Engineering a nanobody against a Hahella acetyltransferase

The starting design was a 122-residue nanobody (VHH), modelled with its CDR3 loop lying against strands of the target and its other loops resting on neighboring surfaces. The target was a histone acetyltransferase HPA2/related acetyltransferase from Hahella, possibly a single domain of that protein. All structures and effects on binding described here came from computation rather than experiment.

Target sequence: MREDADVRFIPLKTNQLSEAFAAYKAGLYTSIDTAFGWDEDYQTQRFHRSYAVEDLYWIFRADNRVGLICYRLLEDALHLHLALIFKEAQRQGLGSQVMEQLRRLTQDNNRPVTLSSFKSNPDAVRFYQRHGYRITGEDAHFFELTRDCNQRD

Starting nanobody: QVQLQESGGGLVQPGGSLRLSCAASGFTFRFAVMSWVRQAPGEGREWVSSIRTYDGATYYDDSVKGRFTIARDNVKNTLYLLMDSLKSDDTAVYYCTTEERAASSPIPYIVWGQGTQVTVSS

Co-folded model of the target and the binder:
Amino acid sequence: MREDADVRFIPLKTNQLSEAFAAYKAGLYTSIDTAFGWDEDYQTQRFHRSYAVEDLYWIFRADNRVGLICYRLLEDALHLHLALIFKEAQRQGLGSQVMEQLRRLTQDNNRPVTLSSFKSNPDAVRFYQRHGYRITGEDAHFFELTRDCNQRD
Amino acid sequence: QVQLQESGGGLVQPGGSLRLSCAASGFTFRFAVMSWVRQAPGEGREWVSSIRTYDGATYYDDSVKGRFTIARDNVKNTLYLLMDSLKSDDTAVYYCTTEERAASSPIPYIVWGQGTQVTVSS
């Protein structure tokens, strides 16, 4: 039985940016290093450019920090830029709880949720589709997915 | 297919100006973080400037702050770099890139253009 507590998105404080970068690096280092080579100074500066503190949140379940999420609340959509569940918290259904919390955040203002997902990761695409997302566009490497504001799981 | 095509490079004297353009296609430009990166001969790649296309926030390396201006056009899917007060140290191939787009781990996808040469010499 899962805990009945929903995940919560807790706003990042400015003094937590280095901690958020450490979490980002732990989740993405191998992929970035393999593809491009990891340059610590470049990646640190890139993180601060790509992930504004006002768009960053810790993911909590109960009192445990379990991930990092970046989403951008636009006039016409909530755009999910990054959702990262810490390795030790993976495979505990937290992905579904994150999707449910995003739905709640957009209910009151009727914004859809949009995201990009790799075509080469079909499990992720199927996961989003199970949560009411539709493919609304694509390019050579990505599907663009949208969940309309009144969709349920 | 994601495509990035830079243009606008050239030979210019110190103190001169250039405007670089990068035509982007094959991805959702308005949700991107777009960047200019440069590489001088025998050197690693050096980040120059970035813009978050959805809200227009801009970022600059200290060596170019006040001299370079990054801009975007979300209708034309075009990234710009306006370079003023050019110095010999600015000589490099300039690349347009899109950095991260994926919501979920594992892999951000980073795409590079072919680059455009900027040469500043007296």

Residues are numbered sequentially along each chain, not by an antibody scheme. In CDR3, Ala103 made backbone-to-backbone hydrogen bonds with target Ala83 and Ser116. Nearby, Glu99 formed a salt bridge with target Arg49, Glu100 with target Arg46, and Arg101 with target Asp139 and Glu144. In CDR1, Arg30 paired with target Asp76, and Phe31 lay against target Leu74 and His79. CDR2 reached target Asp55 and Arg72 and, together with framework Trp47, met target Arg49. This design was the first template, and each variant was built on and compared with the template of the moment.

1. The first variant carried Tyr54→Gly + Ser105→Gly. Tyr54, in CDR2, hydrogen-bonded to target Asp55 and Arg72 and rested against target Arg72 and Leu74, whereas Ser105, in CDR3, had no lasting contact. The predicted effect was negative, and the template was kept. No reliable bound structure emerged. Loss of the tyrosine contacts or the added flexibility of glycine could have been responsible.

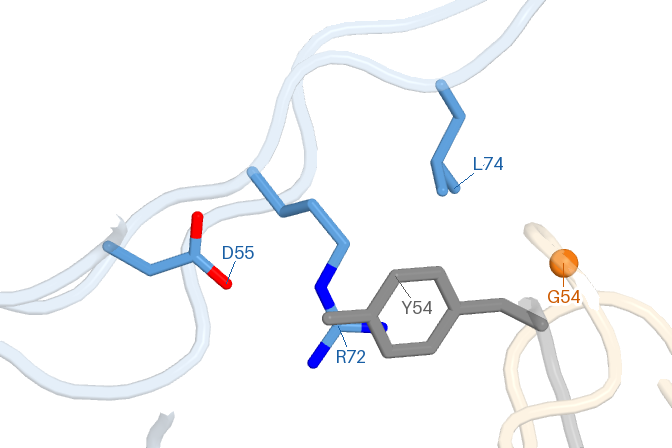
Tyr54→Gly, with the old side chain in gray, the new residue in orange, and target Asp55, Arg72 and Leu74 in blue. In every panel, a dashed line is a polar contact in that particular model; the description keeps to bonds found in a majority of the models.

2. Arg52→Asn + Tyr54→Phe shortened a CDR2 arginine that only grazed target Arg49, Ser50, Ala52, Glu54 and Arg72, and removed the hydroxyl from the tyrosine bonded to target Asp55 and Arg72. The variant underperformed in silico and was set aside. Its placement on the target was uncertain. Position 54 may have needed a polar group, although the two replacements could not be judged separately.

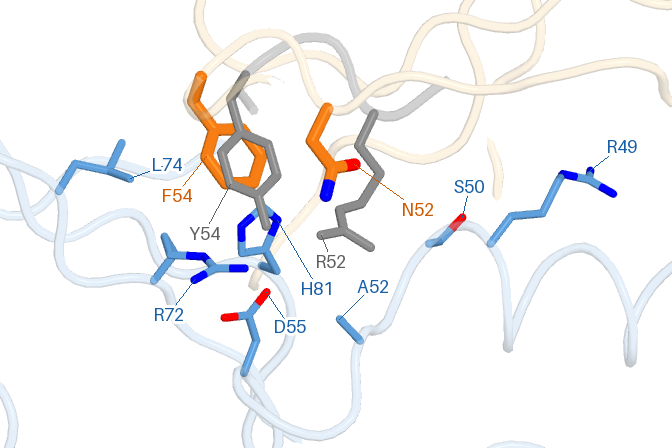
Arg52→Asn + Tyr54→Phe, shown with target Arg49, Ser50, Asp55, Arg72 and Leu74.

3. Tyr54→Gln exchanged the ring beside target Asp55, Arg72 and Leu74 for a flexible amide. This was computed to be favorable, and the variant became the template. Gln54 still lay against target Arg72 and Leu74, without the tyrosine's hydrogen bonds. Binder Asp55 gained a salt bridge with target Arg72, Arg52 bonded to the backbone of target Arg49, and Ser104 met target Tyr128. Meanwhile Glu99 lost its salt bridge with target Arg49, and Glu100 its hydrogen bond to target Tyr51. The slimmer side chain may have let its CDR2 neighbors settle closer.

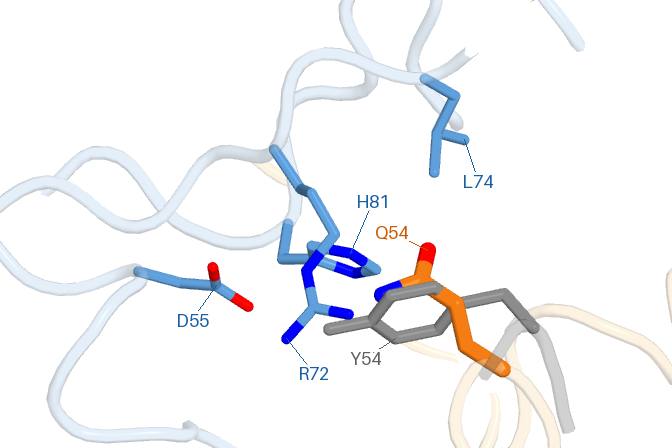
Tyr54→Gln beside target Asp55, Arg72, Leu74 and His81.

4. In CDR3, Pro106→Ile + Ile107→Asn replaced a proline touching target Leu28 and Leu82 and an isoleucine touching target Ser31, Phe36 and Phe118. The predicted effect was strongly negative, and neither replacement was kept. The complex could not be modelled with confidence. A polar asparagine plausibly suited the aromatic surface poorly, though a branched side chain at 106 might also have crowded the loop.

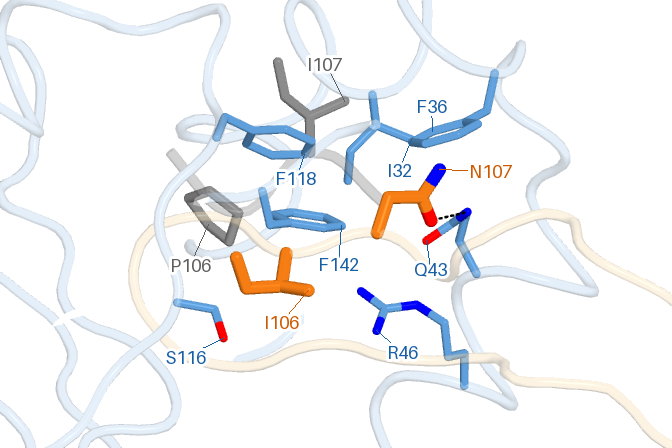
Pro106→Ile + Ile107→Asn, with target Ile32, Phe36, Phe118 and Phe142.

5. Tyr109→Ser removed a CDR3 ring that lay against target Phe118, His141 and Phe142 and hydrogen-bonded to that histidine. It was computed to be unfavorable, so the tyrosine stayed. Ser109 made no persistent contact, and Ser104 lost a hydrogen bond to target Tyr128, although Glu99 recovered its salt bridge with target Arg49. Serine was probably too short to reach this aromatic cluster.

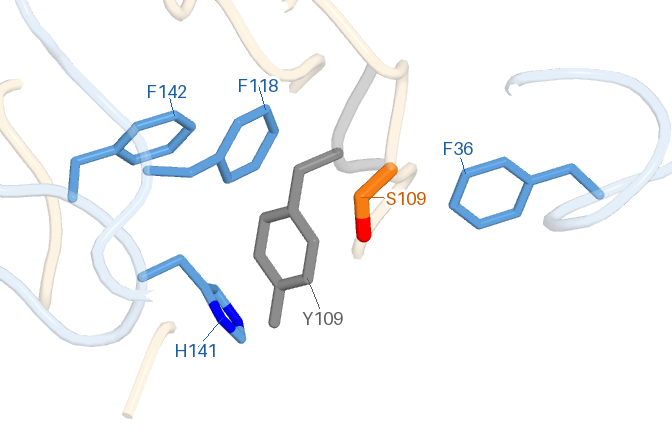
Tyr109→Ser near target Phe36, Phe118, His141 and Phe142.

6. Arg30→Lys changed the CDR1 residue paired with target Asp76 while preserving its positive charge. The variant underperformed badly in silico and was dropped. No dependable binding geometry was found. Arginine's flat guanidinium group reaches farther than lysine's amine and can engage both oxygens of a carboxylate, so the geometry of this salt bridge may have mattered as well as its charge.

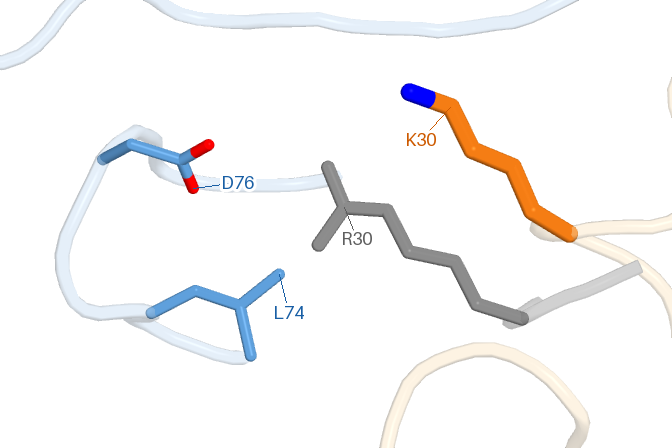
Arg30→Lys with target Leu74 and Asp76.

7. Arg101→Pro + Pro106→Gly moved the proline within CDR3. In the template, Arg101 rested on target Tyr51, and Pro106 on target Leu28 and Leu82. The pair was computed to be highly unfavorable, leaving the template unchanged. The variant had no well-defined position on the target. Both replacements altered backbone freedom, and this result alone could not assign the loss to either.

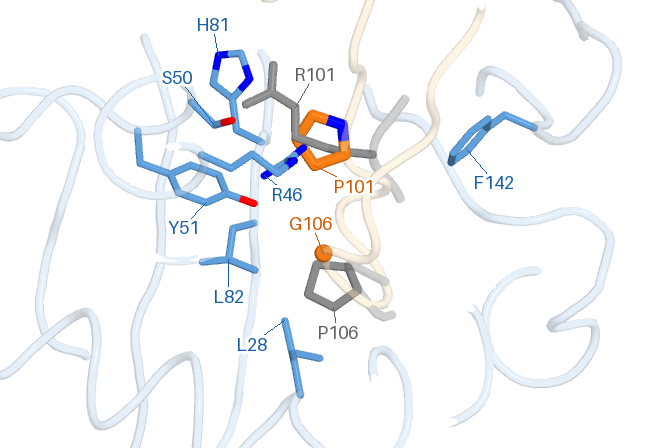
Arg101→Pro + Pro106→Gly, with target Leu28, Ser50, Tyr51 and Leu82.

8. Glu99→Trp + Tyr109→Gly altered both flanks of CDR3. Glu99 hydrogen-bonded to target Tyr42 and lay against target Arg46, while Tyr109 covered target Phe118, His141 and Phe142. A large negative effect was predicted, and the variant was discarded. Its contacts could not be assigned reliably. Removal of the Tyr109 ring probably contributed, as in variant 5, and a bulky, uncharged residue at 99 may have added to the cost.

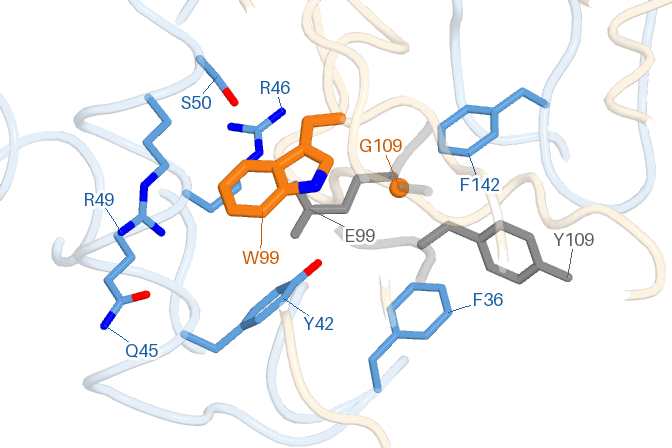
Glu99→Trp + Tyr109→Gly, with target Phe36, Tyr42, Arg46, Arg49 and Phe142.

9. Arg101→Pro was next made alone, at the residue resting on target Tyr51. It underperformed the template by a wide margin in silico and was rejected. Again no trustworthy complex resulted. This replacement was therefore enough to account for a loss like that of variant 7. Proline lacks an amide hydrogen and restricts the backbone, which may have disturbed the pairing of nearby Ala103 with the target, though the missing arginine side chain could also have mattered.

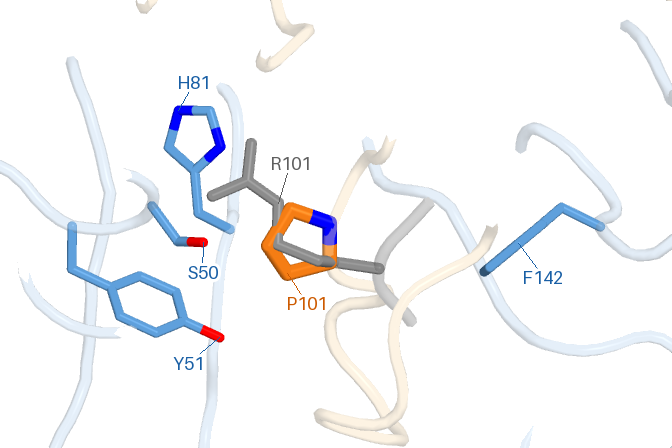
Arg101→Pro near target Ser50, Tyr51, His81 and Phe142.

10. Gln54→Tyr + Ala103→Phe restored the original ring beside target Arg72 and Leu74 and enlarged an alanine that touched target Leu80 and paired with the backbone of target Ala83 and Ser116. The predicted effect was negative, and the template stood. The bound arrangement was unresolved. Undoing the gain of variant 3 might alone explain the result, so crowding by Phe103 remained only a possibility.

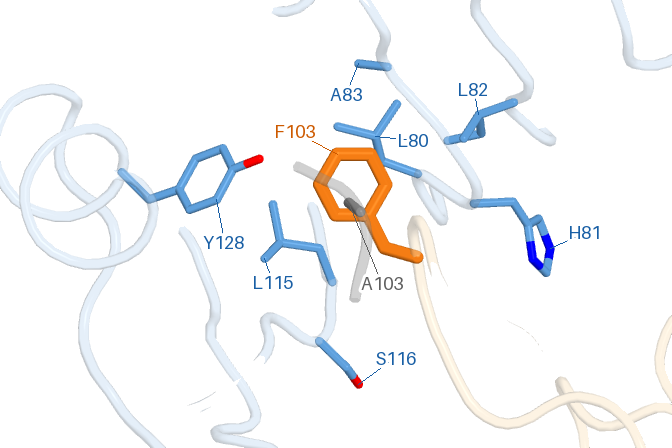
Ala103→Phe among target Leu80, Ala83, Ser116 and Tyr128.

11. Gln54→Ile put a branched hydrocarbon in place of the amide lying against target Arg72 and Leu74. The replacement was computed to be strongly unfavorable, and glutamine was retained. The nanobody could not be placed with any certainty. Together with the earlier variants, this suggested that the partly charged site preferred a slender side chain with a polar tip to a purely nonpolar one.

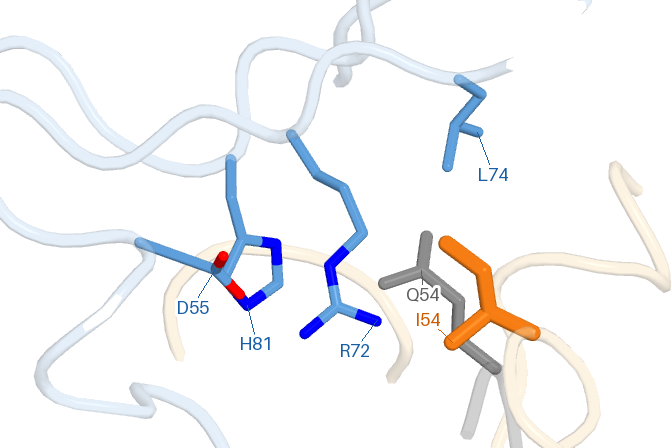
Gln54→Ile beside target Asp55, Arg72, Leu74 and His81.

12. Asp55→Gly, in the binder's CDR2, removed a carboxylate that formed a salt bridge with target Arg72 but also sat near the like charge of target Glu54. In silico the variant greatly underperformed, and the aspartate stayed. No convincing bound structure was obtained. The attraction probably outweighed the repulsion, and glycine may also have loosened the loop.

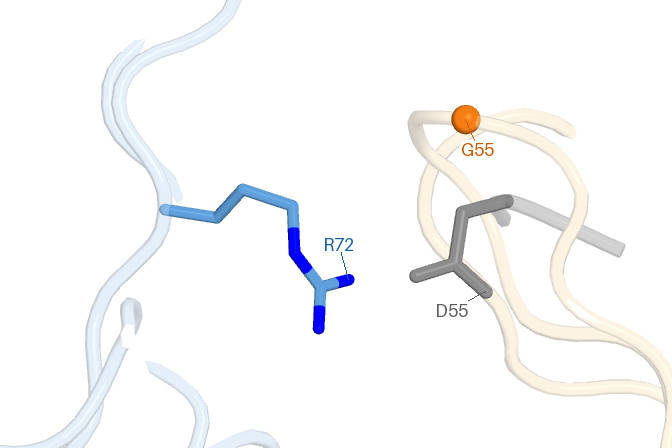
Binder Asp55→Gly with target Arg72.

13. Ala32→Met + Pro106→Gly changed a CDR1 alanine with no stable target contact and the CDR3 proline touching target Leu28 and Leu82. The predicted effect was strongly positive, and this variant became the template. Met32 likewise had no regular partner on the target, but the Gly106 backbone hydrogen-bonded to target Tyr24. Ala102 shifted from target Phe118 and Phe142 to target His81, and Ala103 left target Leu80. Glu99 paired with target Arg49 again, while Arg52 came near the like charge of target Arg72. Glycine may have freed CDR3 to reseat itself, a benefit that Pro101 could have masked in variant 7. Methionine might also have supported the loops from within, and neither replacement was tested alone.

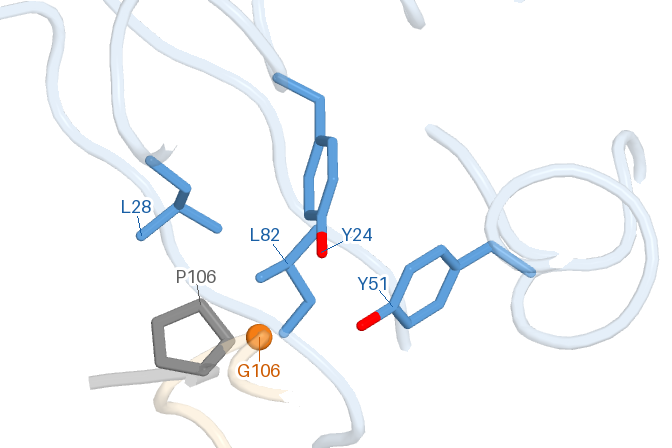
Pro106→Gly with target Tyr24, Leu28, Tyr51 and Leu82.

14. Glu100→Arg + Ser104→Glu redistributed charge in CDR3. Glu100 had a salt bridge with target Arg46, touched target Ser50 and hydrogen-bonded to target Tyr51. Ser104 touched target Leu80, hydrogen-bonded to target Tyr128 and, in this template, paired with the backbone of target Ala83 and Ser116. The variant outperformed the template in silico and replaced it. Arg100 formed salt bridges with target Asp139 and Glu144 and lay on target Phe142. Glu104 fitted against target Ser117, Ala124 and Tyr128, hydrogen-bonding to that serine and tyrosine and to the backbone of target Phe118. Glu99 switched from target Arg49 to Arg46, Arg101 gave up a salt bridge with target Asp139, and Arg52 moved clear of target Arg72. Phe31 also reached target His81, and Gln54 bonded to target Asp55. Both new side chains found complementary surroundings, so either or both could have produced the gain.

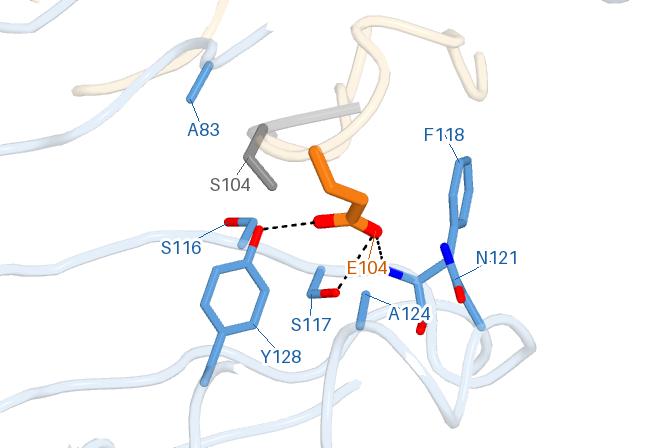
Ser104→Glu among target Ser117, Phe118, Ala124 and Tyr128.

15. Phe27→Val shrank a CDR1 residue that only brushed target Asp139. The predicted effect was about neutral, and the template was retained. Val27 had no consistent contact with the target. Glu99, Arg101 and Ala102 gained contacts with target Ser50, Tyr51 and Ser117, respectively, while Val2, Val33 and Ile107 lost theirs with target Asp139, Ser50 and Phe118. The position appeared peripheral, and these shifts may have offset one another.

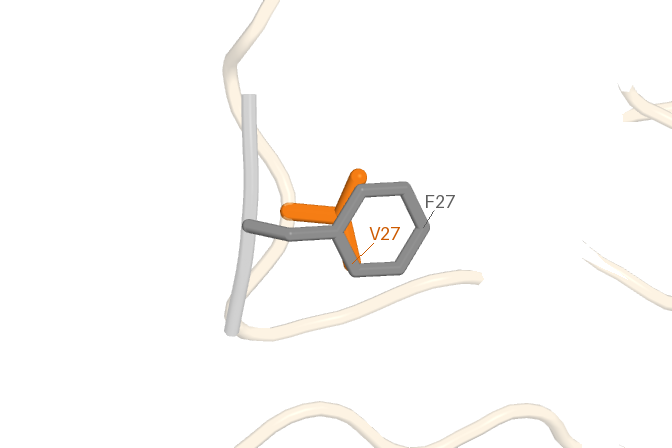
Phe27→Val, with the old binder laid onto the new pose and no target residue close enough to be drawn.

16. Phe31→Tyr added a hydroxyl to the CDR1 ring lying against target Leu74, His79 and His81. The variant roughly matched the template in silico and was not adopted. Tyr31 kept the contacts with target Leu74 and His79, though not with His81. The ring common to both residues probably did most of the work.

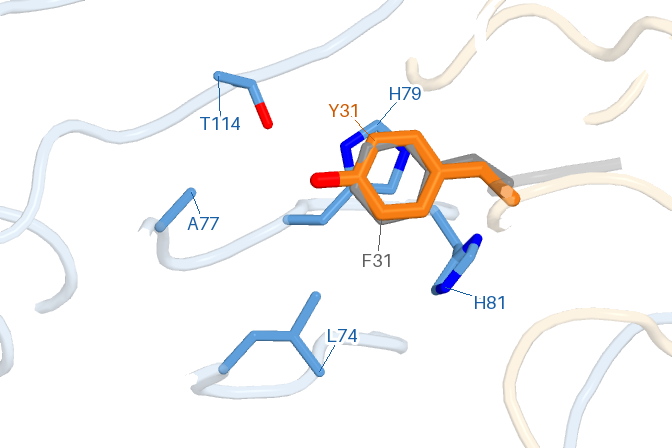
Phe31→Tyr beside target Leu74, His79 and His81.

17. Glu99→Trp + Arg100→Val replaced the glutamate paired with target Arg46 and the arginine that engaged target Asp139, Glu144 and Phe142. The combination was computed to be very unfavorable and was not kept. Trp99 still lay against target Arg46, and Val100 against target Phe142, but the salt bridges at both positions were gone. Nonpolar contact apparently could not substitute for charge pairing here, although the share due to each replacement was unknown.

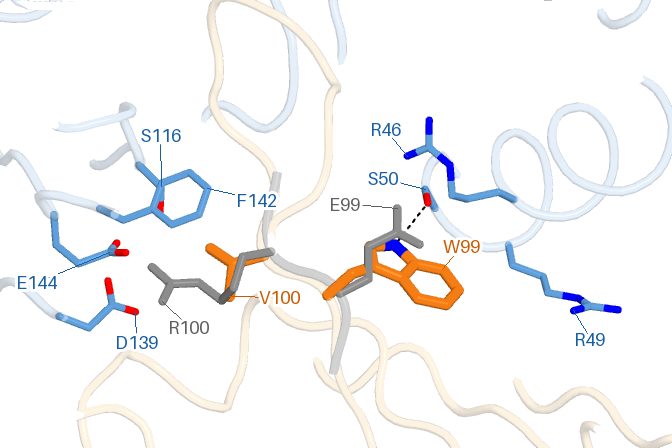
Glu99→Trp + Arg100→Val, with target Arg46, Asp139, Phe142 and Glu144.

The best design overall was variant 14, which carried Ala32→Met + Tyr54→Gln + Glu100→Arg + Ser104→Glu + Pro106→Gly relative to the start. It far outperformed the starting design in silico, and its interface was predicted with confidence.

Final nanobody: QVQLQESGGGLVQPGGSLRLSCAASGFTFRFMVMSWVRQAPGEGREWVSSIRTQDGATYYDDSVKGRFTIARDNVKNTLYLLMDSLKSDDTAVYYCTTERRAAESGIPYIVWGQGTQVTVSS

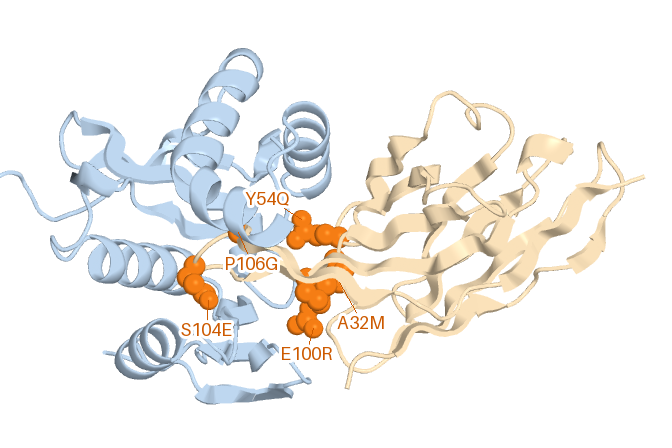
The whole final complex, with the target in pale blue, the binder in pale orange, and side chains that differ from the start as orange spheres.

Against this target, the predictions favored a CDR3 that combined backbone pairing with well-matched side chains. Ala103 paired with target Ala83 and Ser116. An acid at 99 faced target Arg46, an arginine at 100 faced target Asp139 and Glu144, and a glutamate at 104 accepted hydrogen bonds around target Ser117 and Tyr128. A nonpolar residue at 107 and an aromatic one at 109 covered the surface around target Phe118. Glycine at 106 was favored jointly with methionine at 32, just as the gains at 100 and 104 were seen only together. In the other loops, the predictions favored arginine at 30 for target Asp76, either phenylalanine or tyrosine at 31, and glutamine at 54 with aspartate at 55 beside target Arg72.

The predictions argued against lysine at 30, isoleucine at 54, glycine at 55, proline at 101 and loss of the ring at 109. On the less direct evidence of paired replacements, they also discouraged a polar residue at 107 and the exchange of the charges at 99 and 100 for nonpolar side chains.